Nanobody substitutions against a Pseudomonas DUF2188 domain

The starting nanobody covers the edge of a strand, an adjoining loop and one face of a helix on the target, a DUF2188 domain-containing protein from Pseudomonas. All structures and outcomes here are a model's predictions, plausible but untested by experiment.

Target sequence: MNVYSILKTSSGWGLYRSGSQRAKLEAQAKEDIVRMSAEILIKETASVRIFSADGSFQELRFKEGKLCS

Starting nanobody: QVQLVESGGGSVQPGESLRLSCQASGRTSDLDSTAWYRQAPGKQRELVARISSTGIKLYGDSAWGRFTISRDNTRNTVYLQMTSLNVEDTAVYYCNGRIIYRTRPERTIDYWGRGTQVTVSS

Co-folded model of the target and the binder:
């Protein structure tokens, strides 16, 4: 299972894989990151930690691997 | 039709930086995304980075953290800023333009540039 985090950055928001300081996905809007993460991770069994703009933990989501239509 | 022209390739030493440009022409308003791919000798072409028409950026595993994709809409140009280059980054870099038709079934069209050589050697 892969672990990801959605974090605020200086330029917007990013999706980060656990253990990496580098974003897999970047956007200005948090909702774009959340939506696109679901699409990019559709075939992965993963957990996604979502943080607020101030850096506090907000919620955890689990995604089961699926075929995307 | 869309035409894509890459520029900015060349030879550099490890640790140096290079900026690639991809200028699009033709029906560029139809593009849903623009991307950089690369192909090293004996390897398959791989995604380096993609930027959507709305500015969402996706990075491939090999480019992660060292490369940045950006777009200048006034010049119809997409850039790939490469930093901390190493020998493994030696490849031909191709610009890709993608159009997605929301038909049933969904259909995509890809346009490709001719590529620009990047060589990293000590």
């Amino acid at each position: 299972m892969n672990v990801y985090s959605i974090l605020k950055t200086s330029s917007g928001w990013g999706l980060y894989r656990s253990g990496s300081q580098r974003a897999k996905l970047e956007a200005q809007a948090k909702e774009d990151i959340v939506r696109m993460s679901a699409e990019i991770l559709i075939k992965e069994t993963a957990s996604v930690r979502i943080f607020s703009a101030d850096g506090s933990f907000q919620e955890l989501r689990f995604k089961e691997g699926k075929l995307c239509s | 039709q869309v035409q894509l022209v890459e520029s900015g390739g060349g030879s550099v030493q490890p640790g140096e930086s290079l900026r690639l440009s991809c200028q699009a022409s033709g029906r560029t308003s139809d593009l849903d995304s623009t991307a950089w791919y690369r192909q090293a000798p004996g390897k398959q072409r791989e995604l380096v980075a993609r930027i959507s028409s709305t500015g969402i950026k996706l990075y491939g595993d090999s480019a992660w953290g060292r490369f940045t994709i950006s777009r200048d809409n006034t010049r119809n140009t997409v850039y790939l800023q490469m930093t901390s280059l190493n020998v493994e980054d030696t490849a031909v870099y191709y610009c890709n333009g993608r159009i997605i038709y929301r038909t049933r079934p969904e259909r995509t069209i890809d346009y490709w540039g001719r590529g620009t050589q990047v060589t990293v050697s000590s």

Numbering is sequential along each chain, not by an antibody scheme. The binder's CDR2 runs beside target strand residues K24 to E26 and reaches helix residues D32, M36 and I40. In the binder's framework, D61 forms salt bridges with target R17 and K24, and W64 hydrogen-bonds to the backbone of target R22. Each variant is compared with the working design, the best so far. All substitutions are in the binder.

1. I56 rests against target D32 and M36, and L58 against target L25 and I40. Do I56T and L58Y sacrifice predicted binding strength? Result: Yes, and the model cannot place the variant reliably. Threonine offers less nonpolar surface and tyrosine needs more room, so either could be responsible.

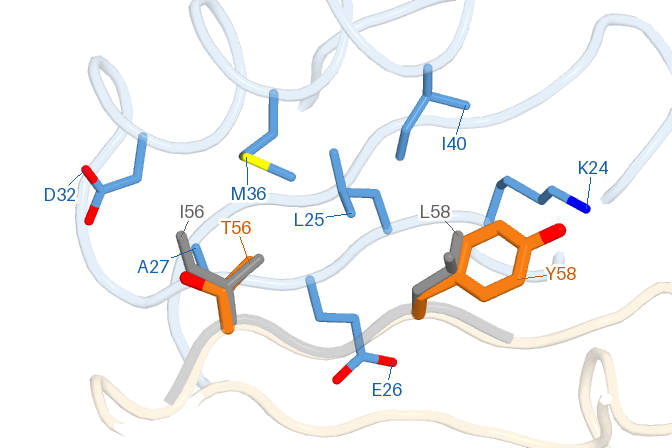
I56T and L58Y near target L25, D32, M36 and I40, with old side chains gray, new ones orange and target residues blue. The close-ups each come from a single predicted structure, whose polar contacts are dashed; a bond that most other predictions lack is treated as absent in the text.

2. K57 pairs backbones with target E26, while Y59 hydrogen-bonds to target K24 and leans on E26. What do K57R and Y59S do to modelled binding? Result: They weaken it, leaving the placement uncertain. Serine keeps the backbone atoms but lacks the ring that may steady this pairing.

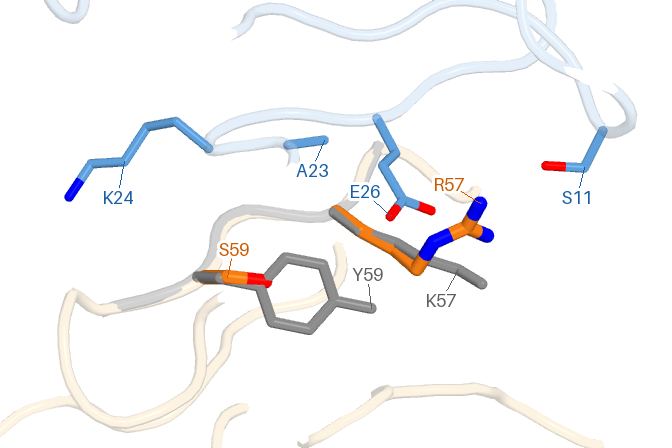
K57R and Y59S beside target K24 and E26.

3. Hypothetically, would K57R with Y59Q, at the same two strand-pairing positions, make predicted binding worse or better? Result: Worse, with no dependable docking. Glutamine can hydrogen-bond, but its flexible chain may be a poor stand-in for a ring.

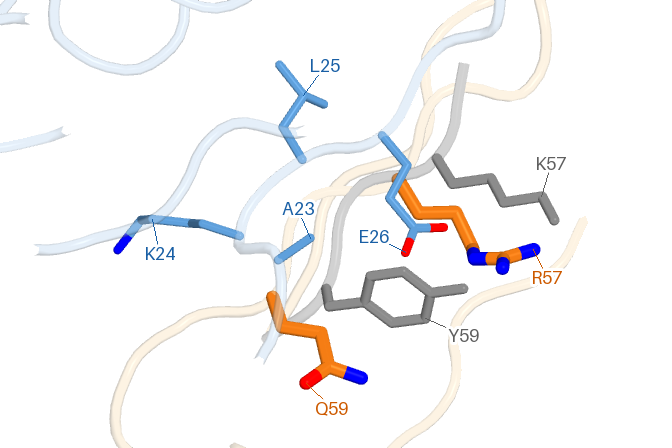
K57R and Y59Q beside target K24, L25 and E26.

4. May I ask whether K57R with Y59K, again facing target K24 and E26, is bad news for computed binding? Result: Yes, it is bad news, and the complex is unresolved. Lysine might have paired with target E26, but no benefit appears. These three variants share K57R, so position 59 cannot take the blame alone.

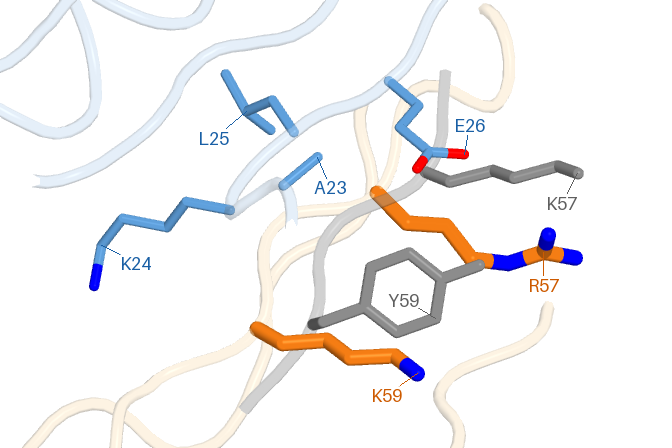
K57R and Y59K near target K24, L25 and E26.

5. I56 meets the target helix, and K57 the target strand. If the binder carried I56F and K57N, would predicted binding get stronger? Result: No, it would weaken, with no trustworthy placement. Phenylalanine may crowd the helix, although asparagine could also contribute.

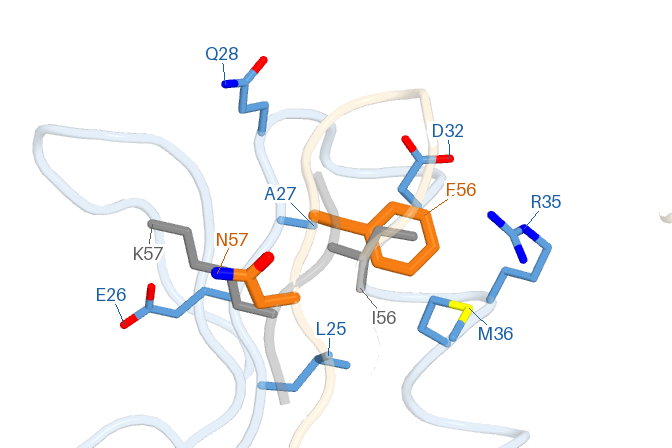
I56F and K57N near target E26, D32 and M36.

6. K57 bonds to target E26, and L58 touches target L25 and I40. Do K57W and L58Y sacrifice modelled binding strength? Result: Yes, and the model finds no clear fit. Two large neighboring rings may be hard to accommodate along the strand.

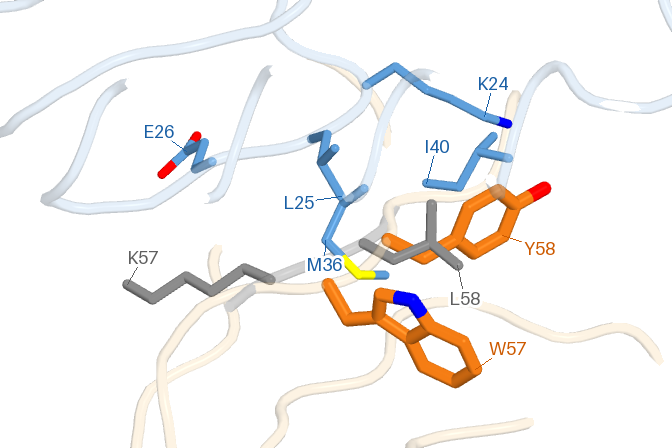
K57W and L58Y near target L25, E26 and I40.

7. What do K57N and L58D, at those same contacts with target E26, L25 and I40, do to predicted binding? Result: They weaken it, and the docking becomes doubtful. Aspartate may bring its charge too close to nonpolar surface, but its effect is not separable from that of K57N.

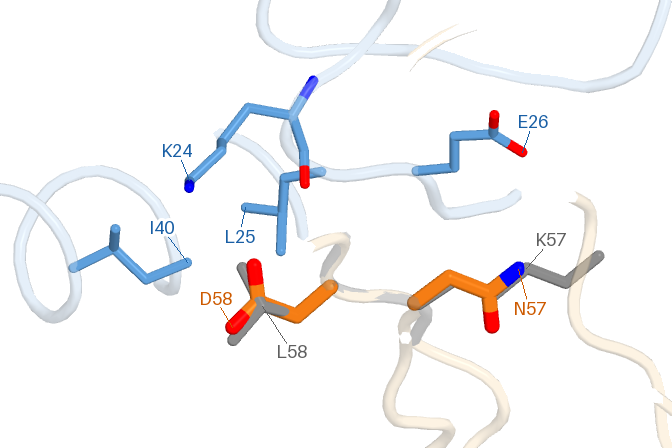
K57N and L58D near target L25, E26 and I40.

8. Y59 bonds to target K24 and lies against target E26. Hypothetically, would Y59D alone make computed binding worse or better? Result: Worse, without a reliable placement. This isolates position 59: losing the ring and putting a negative charge beside target E26 are both plausible causes.

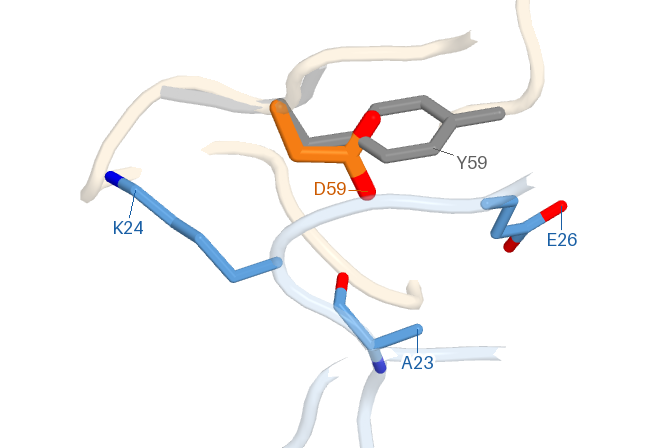
Y59D beside target K24 and E26.

9. L58 touches target L25 and I40. May I ask whether L58Q is bad news for predicted binding? Result: It is neither good nor bad, and the working design stays. Q58 keeps the L25 contact but loses I40, and binder Y59 loses one hydrogen bond to target K24. A polar side chain of this length seems tolerable.

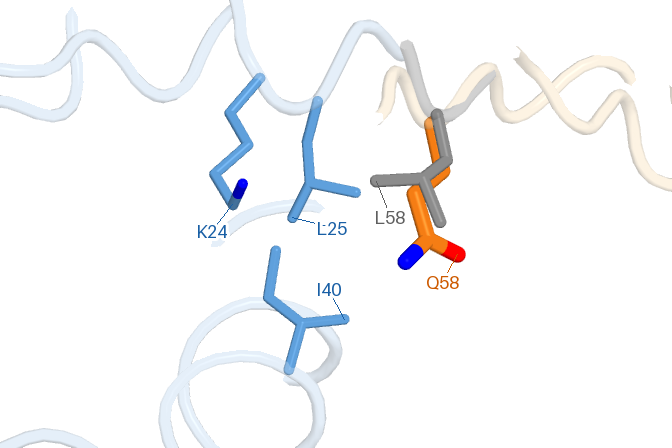
L58Q near target K24, L25 and I40.

10. I56 contacts target D32 and M36, and Y59 target K24 and E26. If the binder carried I56T and Y59V, would modelled binding get stronger? Result: No, it would weaken, and its position is unclear. Valine suits strands, but like the other replacements at 59 so far it lacks a ring. I56T may also contribute.

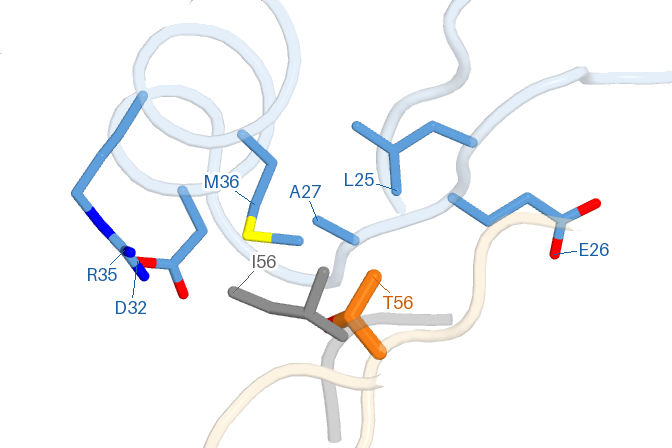
I56T near target D32 and M36.

11. Y59 lies against target E26 and bonds to target K24, while E106 in CDR3 has no steady target contact. Do Y59H and E106N sacrifice predicted binding strength? Result: No, strength improves, and both join the working design. H59 keeps tyrosine's contacts and adds a hydrogen bond to target E26, while N106 makes no lasting contact. A ring that bonds to glutamate is a likely explanation, though neither substitution is tested alone.

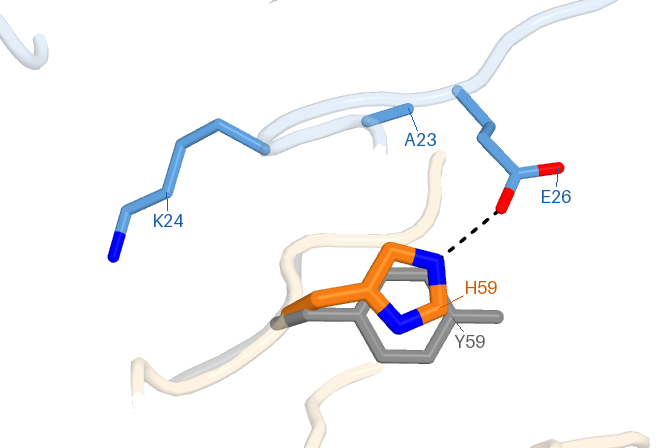
Y59H beside target A23, K24 and E26.

12. I56 now touches target A27, D32 and M36. What does I56H do to computed binding? Result: It weakens it greatly, and the model cannot settle on a placement. Together with the phenylalanine variant, this suggests that a ring fits poorly between the target's strand and helix.

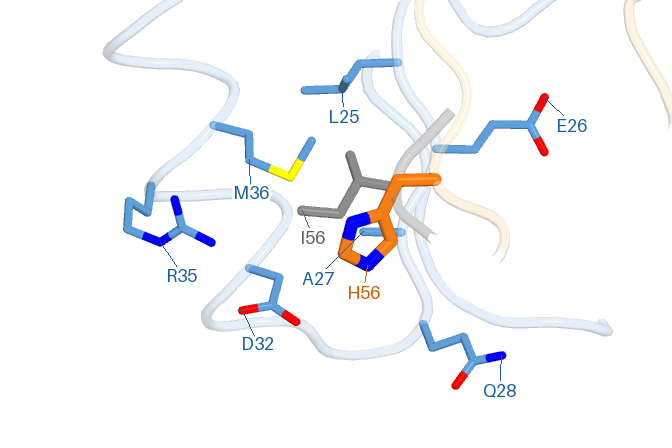
I56H near target A27, D32 and M36.

13. I56 keeps those three contacts, and L58 now touches target K24 and L25. Hypothetically, would I56A with L58E make predicted binding worse or better? Result: Better, and both are carried forward. A56 retains target A27 and M36, and E58 retains target L25. Fewer contacts do not explain a gain. Alanine may ease a tight fit, or glutamate may suit the positive charge of nearby target K24.

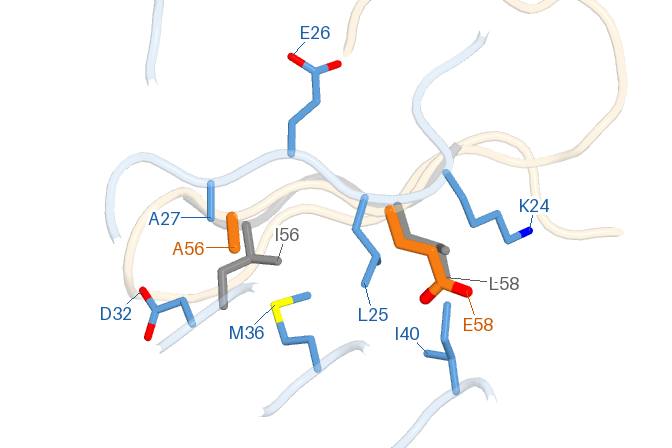
I56A and L58E near target K24, L25, A27 and M36.

14. S52 in CDR2 makes no steady target contact. May I ask whether S52G is bad news for modelled binding? Result: No, it is good news, and it joins the working design. The binder shifts, and G52 just grazes target M36. Binder R50 gains contact with target M36 and binder T54 with target D32. Meanwhile, binder E58 leaves target L25, and the binder's own D32 nears the like-charged target E39. Removing the side chain may let CDR2 settle against the helix.

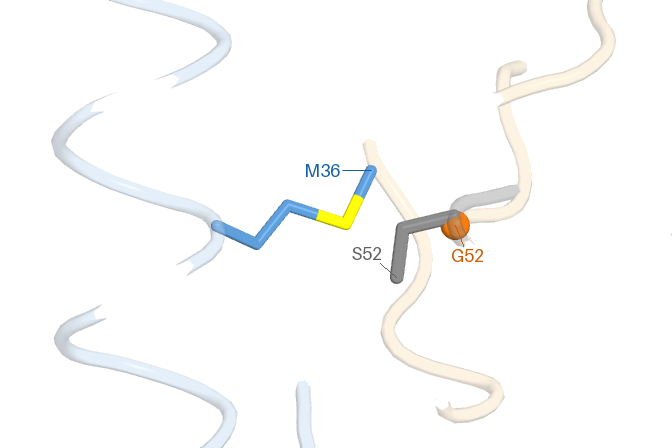
S52G near target M36, with the old binder laid onto the new pose.

15. K57 pairs backbones with target E26. E58 now touches target K24 and I40 and forms a salt bridge with K24. If the binder carried K57R and E58D, would predicted binding get stronger? Result: No, it would weaken sharply, with no credible docking. Aspartate may be too short for those contacts, but K57R also appears only in variants that do worse.

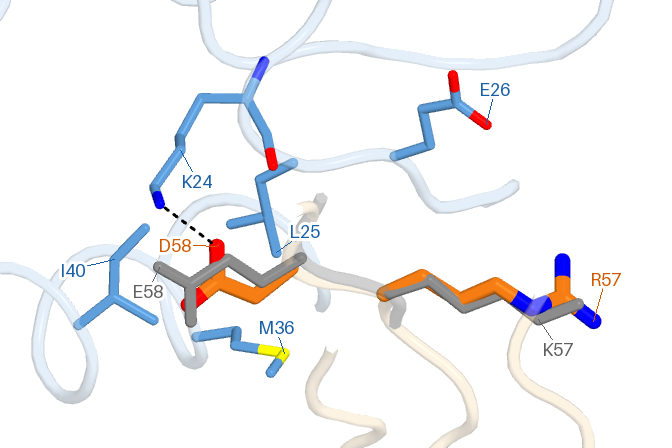
K57R and E58D near target K24, E26 and I40.

16. G55 in CDR2 has no stable contact with the target. Does G55N sacrifice computed binding strength? Result: No, strength is about the same, and the working design keeps glycine. N55 also stays clear of the target, which probably explains the indifference.

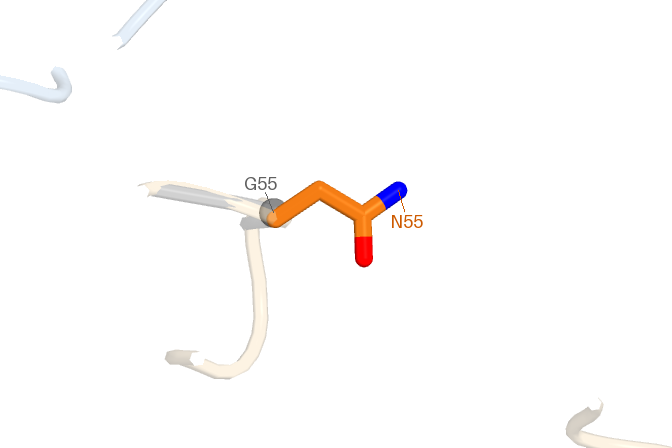
G55N, with no target residue close enough to draw.

17. R102 in CDR3 forms a salt bridge with target E39. What does R102W do to predicted binding? Result: It strengthens it, and the substitution is kept. W102 lies against target A38, E39 and I42. Covering this partly nonpolar patch with a broad ring is apparently worth more than an exposed charge pair.

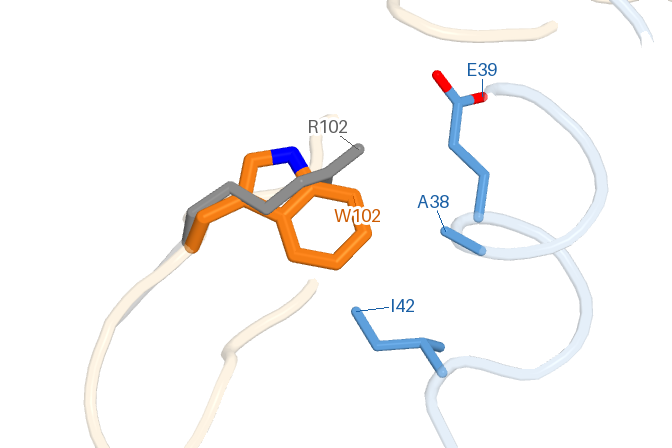
R102W against target A38, E39 and I42.

The best design carries S52G, I56A, L58E, Y59H, R102W and E106N. It is predicted to bind far better than the start, with a confidently modelled interface.

Final nanobody: QVQLVESGGGSVQPGESLRLSCQASGRTSDLDSTAWYRQAPGKQRELVARIGSTGAKEHGDSAWGRFTISRDNTRNTVYLQMTSLNVEDTAVYYCNGRIIYWTRPNRTIDYWGRGTQVTVSS

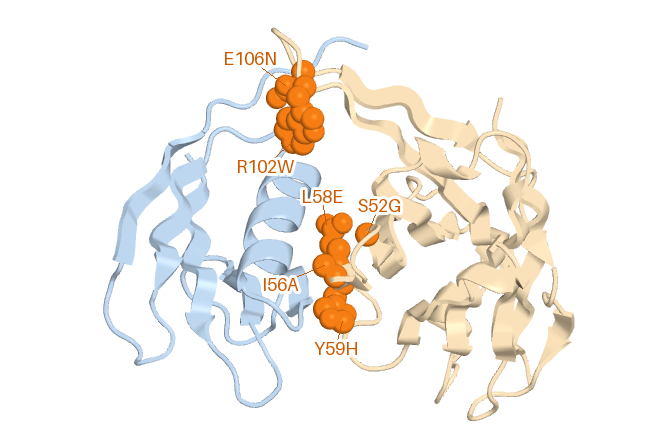
The final complex, with the target pale blue, the binder pale orange and side chains that differ from the start as orange spheres.

The predictions favor a binder that pairs backbones with target K24 and E26 through positions 57 and 59. They favor a ring at 59, especially histidine, which also bonds to E26, and a long polar side chain at 58, such as glutamate reaching K24. Lysine is the safest choice at 57, although it is never changed alone. Near target M36, they favor small residues, glycine at 52 and alanine at 56, alongside contacts from binder R50 and T54. Binder W64 holds the target loop at R22 and A23.

In CDR3, the model favors tryptophan at 102 over target A38, E39 and I42. Binder I100, N106 and T108 also surround target I42, while binder P105 and N106 meet target C68, the latter through backbone pairing.

The predictions argue against rings at 56 and aspartate at 59. On the weaker evidence of paired substitutions, they also disfavor threonine at 56, tyrosine or aspartate at 58, and other ringless residues at 59. Two like-charge pairs remain as untested possible liabilities: binder D32 near target E39, and binder R98 near target K43.